A minibinder against the PX domain of human sorting nexin-32

The starting design was a 93-residue minibinder that laid its first two helices against the PX domain of human sorting nexin-32. All structures and effects on binding were computed with a model, and none was measured.

Target sequence: LQGDSSLQVEISDAVSERDKVKFTVQTKSCLPHFAQTEFSVVRQHEEFIWLHDAYVENEEYAGLIIPPAPPRPDFEASREKLQKLGEGDSSVTREEFAKMKQELEAEYLAIFKKTVAMHEVFLQRLAAHPTLRRDHNFFVFLEYGQDLS

Starting design: NLLFKFEIIKESFSPDDNPRRFFFILLIEAVLENYFKKDLNVREKRSLYEFIKAFYEFAEEKGISLDEFLPEEKEKLEKQFEYLEKYLEEENQ

Predicted starting complex, target first:
């Protein structure tokens, strides 16, 4: 695993749209399967679950440790606090509102950063695994230009 | 007064940082939704009008497309703004 740079995967960008996060999955590869050495696709959380489930269901990988699926981004706690911030009545001071906003913003950004990191680690573990890195569904996940189902 | 809230909210806006940009949108929507749900007195209507006006001026200054930013609420917001403007003009007579 160490020193094998033939397949490198990272999440180079991520976009939040309401209750969804879209991840730009960037691949650098010199494997003969791929026509290009650098390419990217956009994936949503459900497509990561699709890939994970494909690994789990494949009997050829029995006995291998499949990296755990990344958790779905969870903004529920932030939503309750967001509603309280919007409901602020005339008794809320400027300083109180600013503090509430600053704390909520930090919480939201932390959740966003955590979800990106966990989705990236999942892919990087697959890319580093001597057997799982060769999986056909993984190659589809990395290069196929349409939504997966 | 909602103007101080807008001044604080706009600090979250970042054109180059999508999570901050989206969080800014969420804050705007949270304030608007709260006010749209209740019966507003004249003072509250004036505050809401000033808030929406400040948001429109900021969006124009920053080149923010309302279709991209608020695709589902743009028409509702415009109708509310027009109503508030007309209402406040009549109250000044």
């Amino acid at each position: 695993l160490q020193g094998d740079s033939s397949l490198q995967v990272e999440i180079s960008d991520a976009v939040s749209e309401r209750d969804k996060v879209k991840f730009t999955v960037q691949t650098k590869s010199c494997l003969p399967h791929f026509a290009q050495t650098e390419f990217s696709v956009v994936r949503q959380h459900e497509e990561f679950i699709w890939l994970h489930d494909a690994y789990v269901e494949n009997e050829e990988y029995a006995g291998l440790i499949i990296p755990p699926a990344p958790p779905r981004p969870d903004f529920e706690a932030s939503r309750e606090k967001l509603q309280k911030l919007g409901e602020g009545d005339s008794s809320v001071t400027r300083e109180e509102f600013a503090k509430m906003k600053q704390e909520l913003e930090a919480e939201y950004l932390a959740i966003f950063k955590k979800t990106v990191a966990m989705h990236e680690v999942f892919l990087q573990r697959l890319a580093a695994h001597p057997t799982l890195r060769r999986d056909h569904n993984f190659f589809v996940f990395l290069e196929y230009g349409q939504d997966l189902s | 007064n909602l103007l101080f809230k807008f001044e604080i909210i706009k600090e979250s806006f970042s054109p180059d940082d999508n999570p901050r940009r989206f969080f800014f949108i969420l804050l705007i929507e949270a304030v608007l939704e709260n006010y749209f749900k209740k019966d507003l007195n004249v003072r509250e209507k004036r505050s809401l009008y000033e808030f929406i006006k400040a948001f429109y001026e900021f969006a124009e200054e920053k080149g923010i497309s309302l279709d991209e930013f608020l695709p589902e609420e743009k028409e509702k917001l415009e109708k509310q703004f027009e109503y508030l403007e007309k209402y406040l003009e009549e109250e000044n007579q």

On binder helix 1, Phe4, Lys5, Ile8 and Ile9 gathered around target Phe97. On helix 2, Phe23, Leu26 and Leu27 covered a hydrophobic patch including target Leu82, Leu85 and Tyr108, while binder Arg20 and Glu29 formed salt bridges with target Glu105 and Arg18, respectively. This design was the first lead, and every candidate carried binder mutations made on the current lead.

The first candidate, with leucine in place of Lys5 and serine in place of Ile8, came out about level in the prediction and was not kept. Both new residues touched target Phe97, but the small serine gave up target Arg94, Ala98 and Lys101, with no evident net cost.

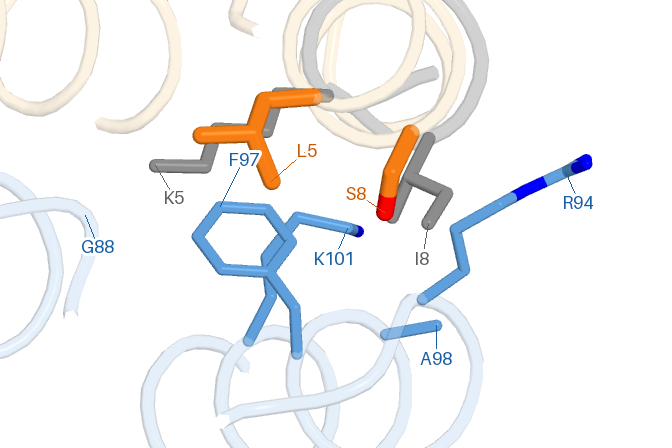
Binder Leu5 and Ser8 near target Arg94, Phe97 and Lys101, with old side chains gray, new ones orange and target residues blue. Throughout, dashed lines are the polar contacts of just the one model drawn; some don't hold up in repeat predictions, and the text doesn't count them.

Aspartate in place of Phe4, with valine in place of Leu27, also made little predicted difference, and the lead stayed. The aspartate only grazed target Arg94, while the shorter valine kept target Leu85 but lost Leu82 and Lys101.

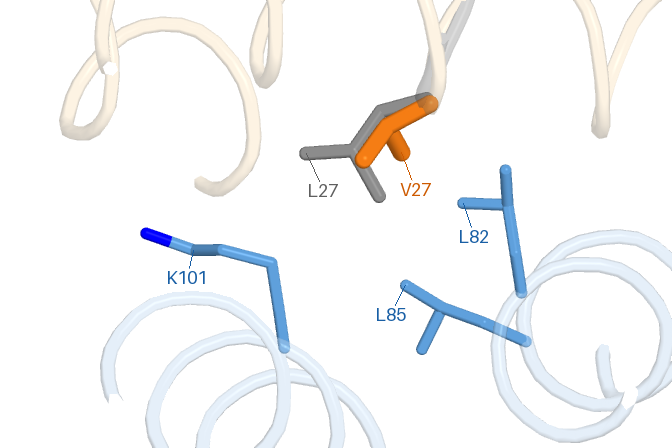
Valine in place of binder Leu27, with target Leu82, Leu85 and Lys101.

Tyrosine in place of Ile8 and leucine in place of Asn18 probably came out behind, and were dropped. The tyrosine kept most of isoleucine's partners. The leucine moved to target Asp13, abandoning Val15 and a hydrogen bond to the Ser16 backbone, which may have been costly.

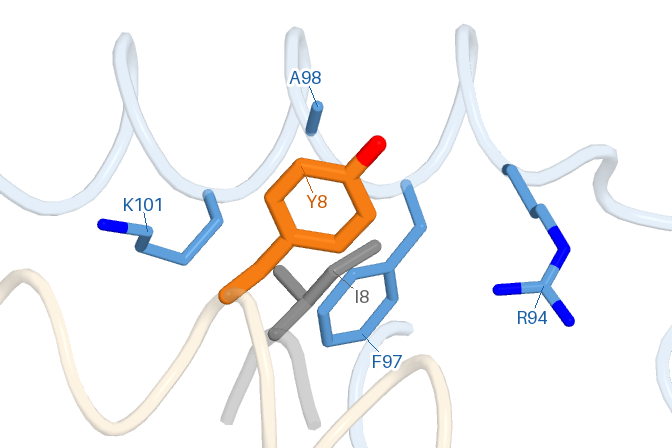
Tyrosine in place of binder Ile8, with target Arg94, Phe97, Ala98 and Lys101.

With isoleucine in place of Lys5 and tryptophan in place of both Ile8 and Leu26, the next candidate fell far behind in the prediction. Both tryptophans found new partners, but the binder shifted and its Ser12 lost a hydrogen bond to target Lys101. Together, the large rings may have been too bulky for the original fit.

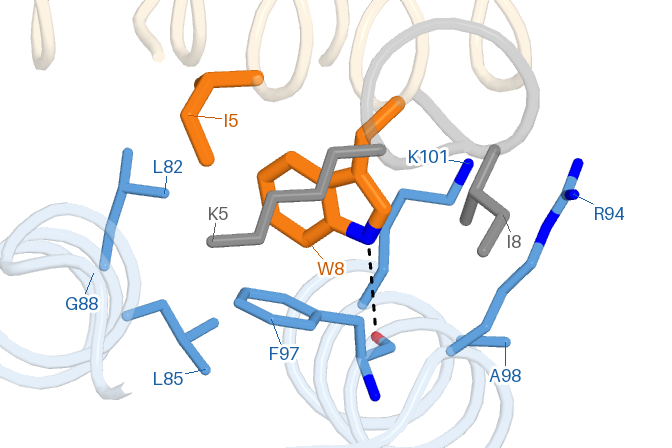
Binder Ile5 and Trp8, with target Leu82, Leu85, Phe97 and Lys101.

Tyrosine in place of Leu26 and tryptophan in place of Leu27 came out behind as well. Both added hydrogen bonds to the target, yet binder Asn34 no longer rested against target Gly86 and Glu87. The added bulk perhaps disturbed the seating of helix 2.

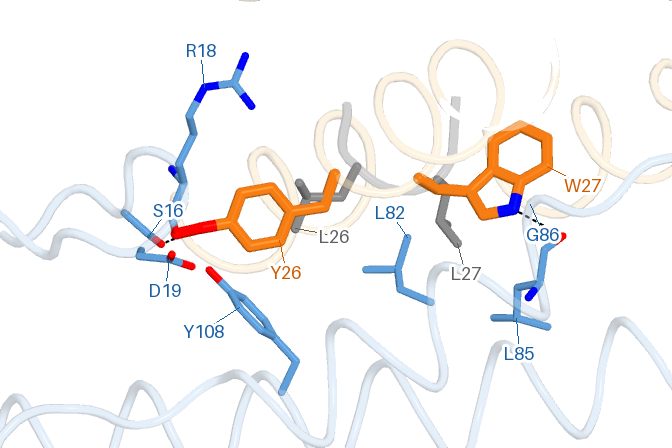
Binder Tyr26 and Trp27, with target Ser16, Arg18, Leu82 and Leu85.

Glutamate in place of Phe4 and isoleucine in place of Arg20 left the prediction about unchanged and were not adopted. The glutamate hardly reached target Arg94. The isoleucine lay against target Glu105 and Leu109 without the former salt bridge, suggesting that this charge pair was dispensable here.

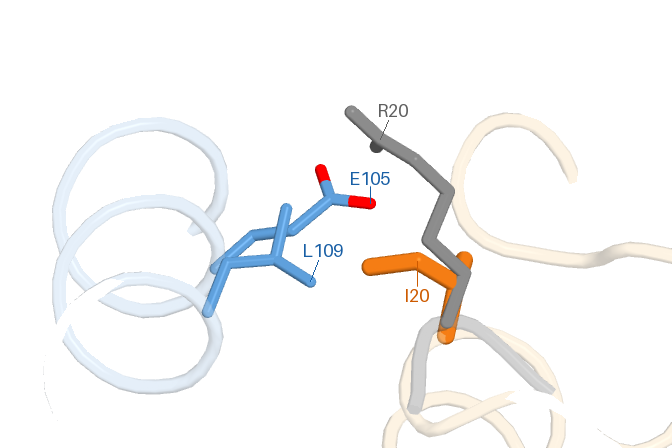
Isoleucine in place of binder Arg20, with target Glu105 and Leu109.

A candidate with tyrosine in place of both Ser12 and Leu27, and tryptophan in place of Phe22, roughly tied with the current lead and did not replace it. Position 12 lost its hydrogen bonds to target Lys101 and Glu105, while the tryptophan gained hydrogen bonds to target Ser16. Gains and losses may have cancelled.

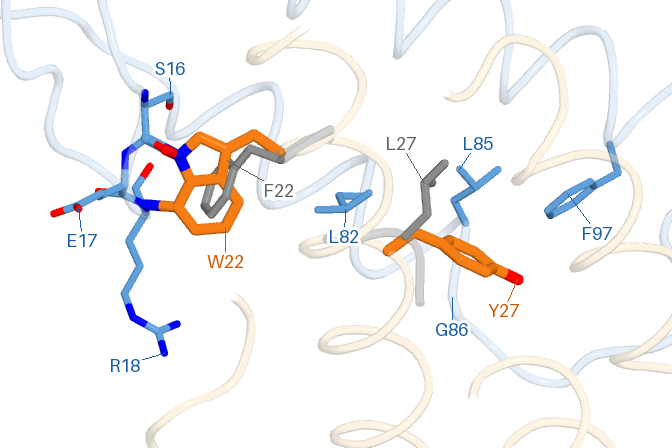
Binder Trp22 and Tyr27, with target Ser16, Arg18, Leu85 and Phe97.

Methionine in place of Asn18 and glutamate in place of Leu27 came out behind in the prediction. The binder shifted, with the methionine leaving target Ser16 for a patch including Phe112 and Val116. The glutamate paired with target Lys101 but lost Leu85, and a charge beside hydrophobic target Leu82 may have been unfavorable.

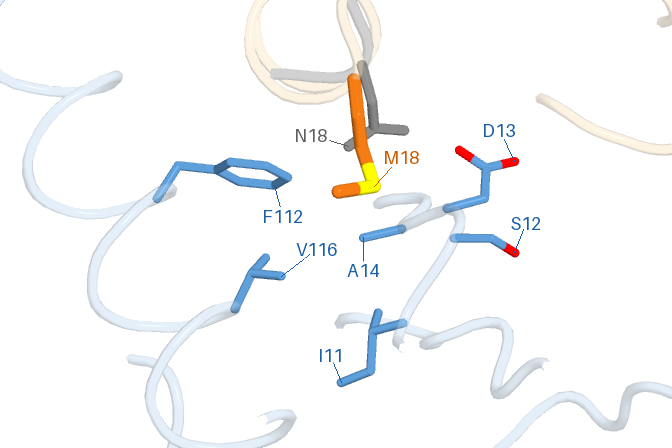
Methionine in place of binder Asn18 near target Asp13, Phe112 and Val116, with the old binder superimposed on the new pose.

Tyrosine in place of Lys5 and valine in place of Ile8 came out slightly ahead, and this candidate became the current lead. Both residues touched target Phe97, the valine retained target Ala98, and binder Phe23 reached target Leu82. An aromatic ring beside a compact hydrophobic residue may suit this surface, though neither mutation was tested alone.

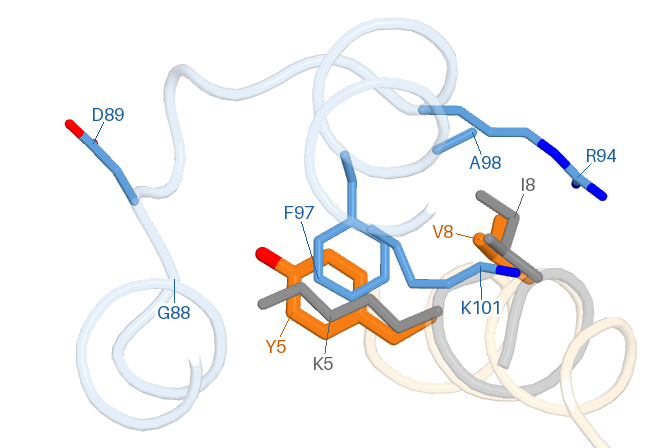
Binder Tyr5 and Val8, with target Gly88, Asp89, Phe97 and Ala98.

On that new lead, serine in place of Asn18 and leucine in place of Phe69 made no clear predicted difference and were set aside. The serine hydrogen-bonded to the backbone of target Ala14 instead of Ser16. Position 69 had no lasting contact with the target before or after.

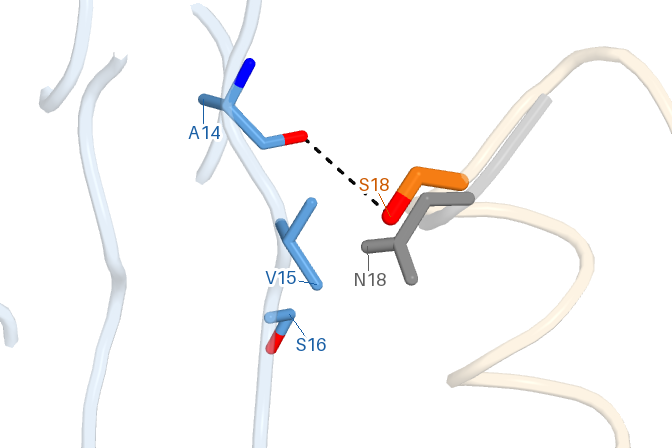
Serine in place of binder Asn18, with target Ala14, Val15 and Ser16.

Serine in place of Asn18, now with isoleucine in place of Val31 and histidine in place of Tyr35, edged ahead in the prediction, and all three were carried forward. This time the serine preserved asparagine's contacts with target Val15 and the Ser16 backbone. The isoleucine settled against target Gly86, which valine had only brushed, and the histidine skimmed target Gly86 and Glu87. Closer packing there may explain the small gain.

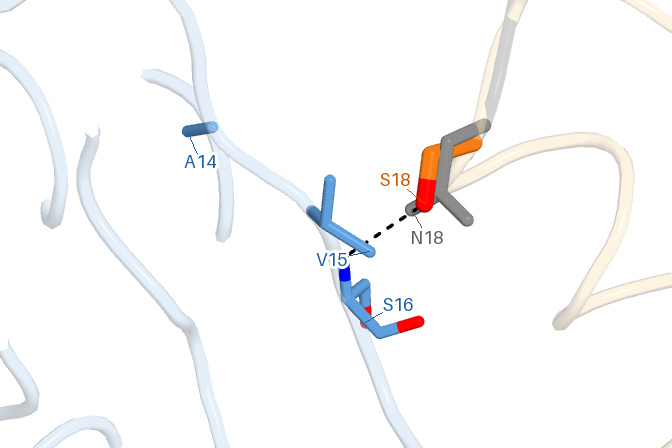
Serine in place of binder Asn18, beside target Ala14, Val15 and Ser16.

Tyrosine in place of Arg20 and lysine in place of Phe22 put the next candidate behind the current lead. The salt bridge to target Glu105 disappeared, the lysine left target Ser16 and Glu17 for Val15, and binder Ser18 lost its hold on that strand. Since losing the bridge had been tolerated earlier, the disturbed strand contacts seemed the likelier cause.

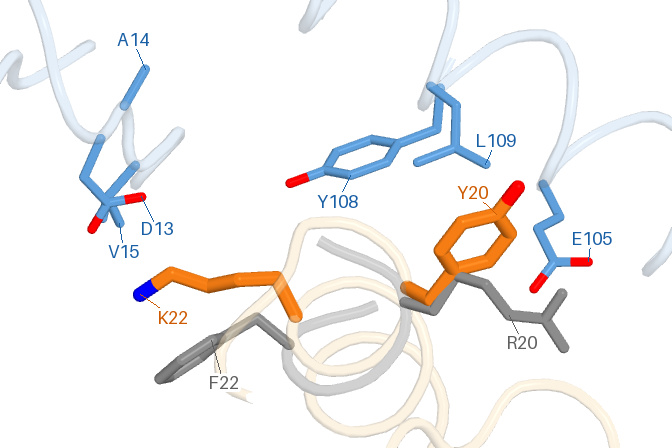
Binder Tyr20 and Lys22 near target Val15, Glu105 and Leu109, with the old binder superimposed on the new pose.

Aspartate in place of Phe4 and lysine in place of Leu70 came out ahead in the prediction, giving a new lead. The aspartate formed a salt bridge with target Arg94, while the lysine lay against target Arg18 as leucine had. Binder Tyr5 also gained contact with target Gly88 and a hydrogen bond to the Asp89 backbone. The salt bridge plausibly helped, but it had not formed when the same aspartate was tried earlier, so the surrounding residues appeared to matter.

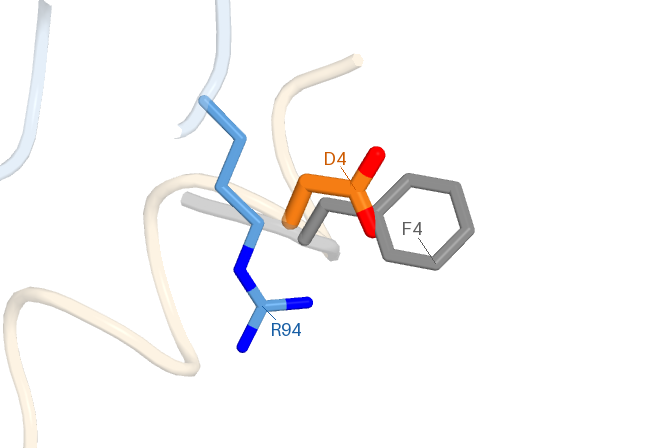
Aspartate in place of binder Phe4, with target Arg94.

Serine in place of Val42 and lysine in place of Gln80 came out about even, leaving the current lead in place. These positions, on binder helices 3 and 4, made no persistent contact with the target in either form.

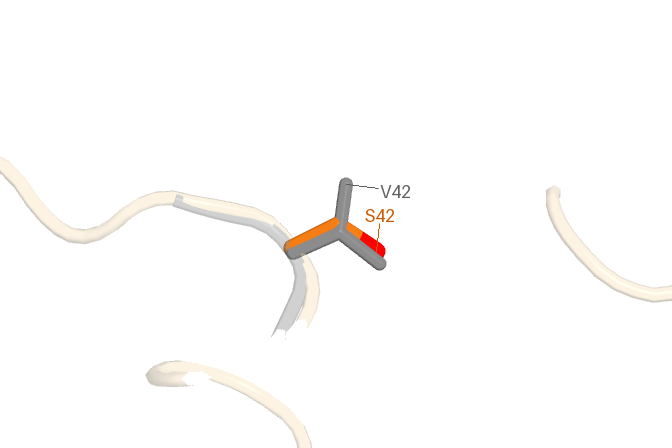
Serine in place of binder Val42, with no target residue near enough to draw.

Tyrosine in place of Asp4, isoleucine in place of Tyr5 and lysine in place of Pro19 came out far behind in the prediction. Position 4 lost its salt bridge, position 5 its hydrogen bonds to the backbone of target Asp89 and Val92, and position 19 its contact with target Leu109. Binder Ser18 also let go of the target strand, and no single mutation could be blamed.

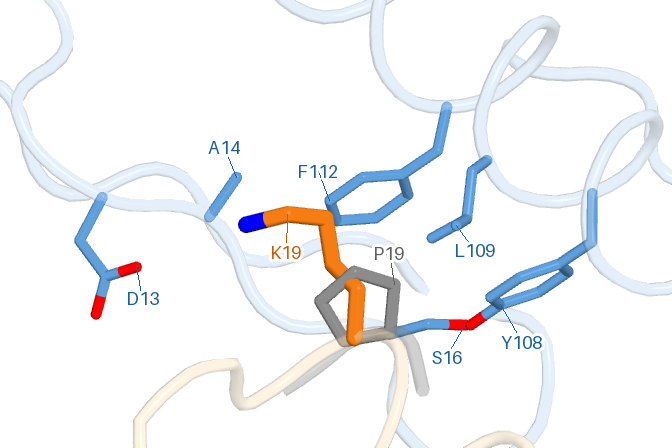
Lysine in place of binder Pro19, with target Tyr108, Leu109 and Phe112.

The best design overall was therefore the lead carrying Asp4, Tyr5, Val8, Ser18, Ile31, His35 and Lys70. It came out far ahead of the start in the prediction, with a confidently modelled interface.

Final design: NLLDYFEVIKESFSPDDSPRRFFFILLIEAILENHFKKDLNVREKRSLYEFIKAFYEFAEEKGISLDEFKPEEKEKLEKQFEYLEKYLEEENQ

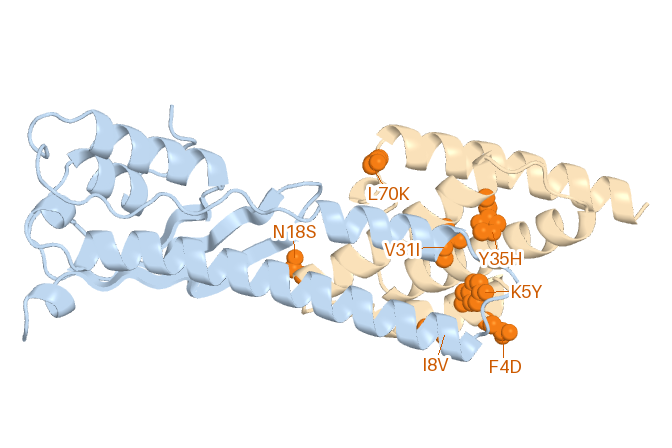
The final complex, with the target pale blue, the binder pale orange and side chains that differ from the start as orange spheres.

Against this target, the predictions favored a binder helix 1 that surrounded target Phe97 with tyrosine at position 5 and aliphatic residues at 8 and 9, with aspartate at 4 facing target Arg94. On helix 2, they favored a small polar residue at 18 to meet the target strand, proline at 19, aromatic rings at 22 and 23, leucines at 26 and 27 over target Leu82, and isoleucine at 31 against target Gly86. These preferences are inferences, since mutations came in groups and positions 9 and 23 were never varied.

The predictions disfavored combinations with large rings at binder position 26, longer hydrophobic residues at 18, or charges at 19, 22 or 27. Several such candidates gained contacts and still fell behind, so a new contact is best weighed against the existing fit it disturbs.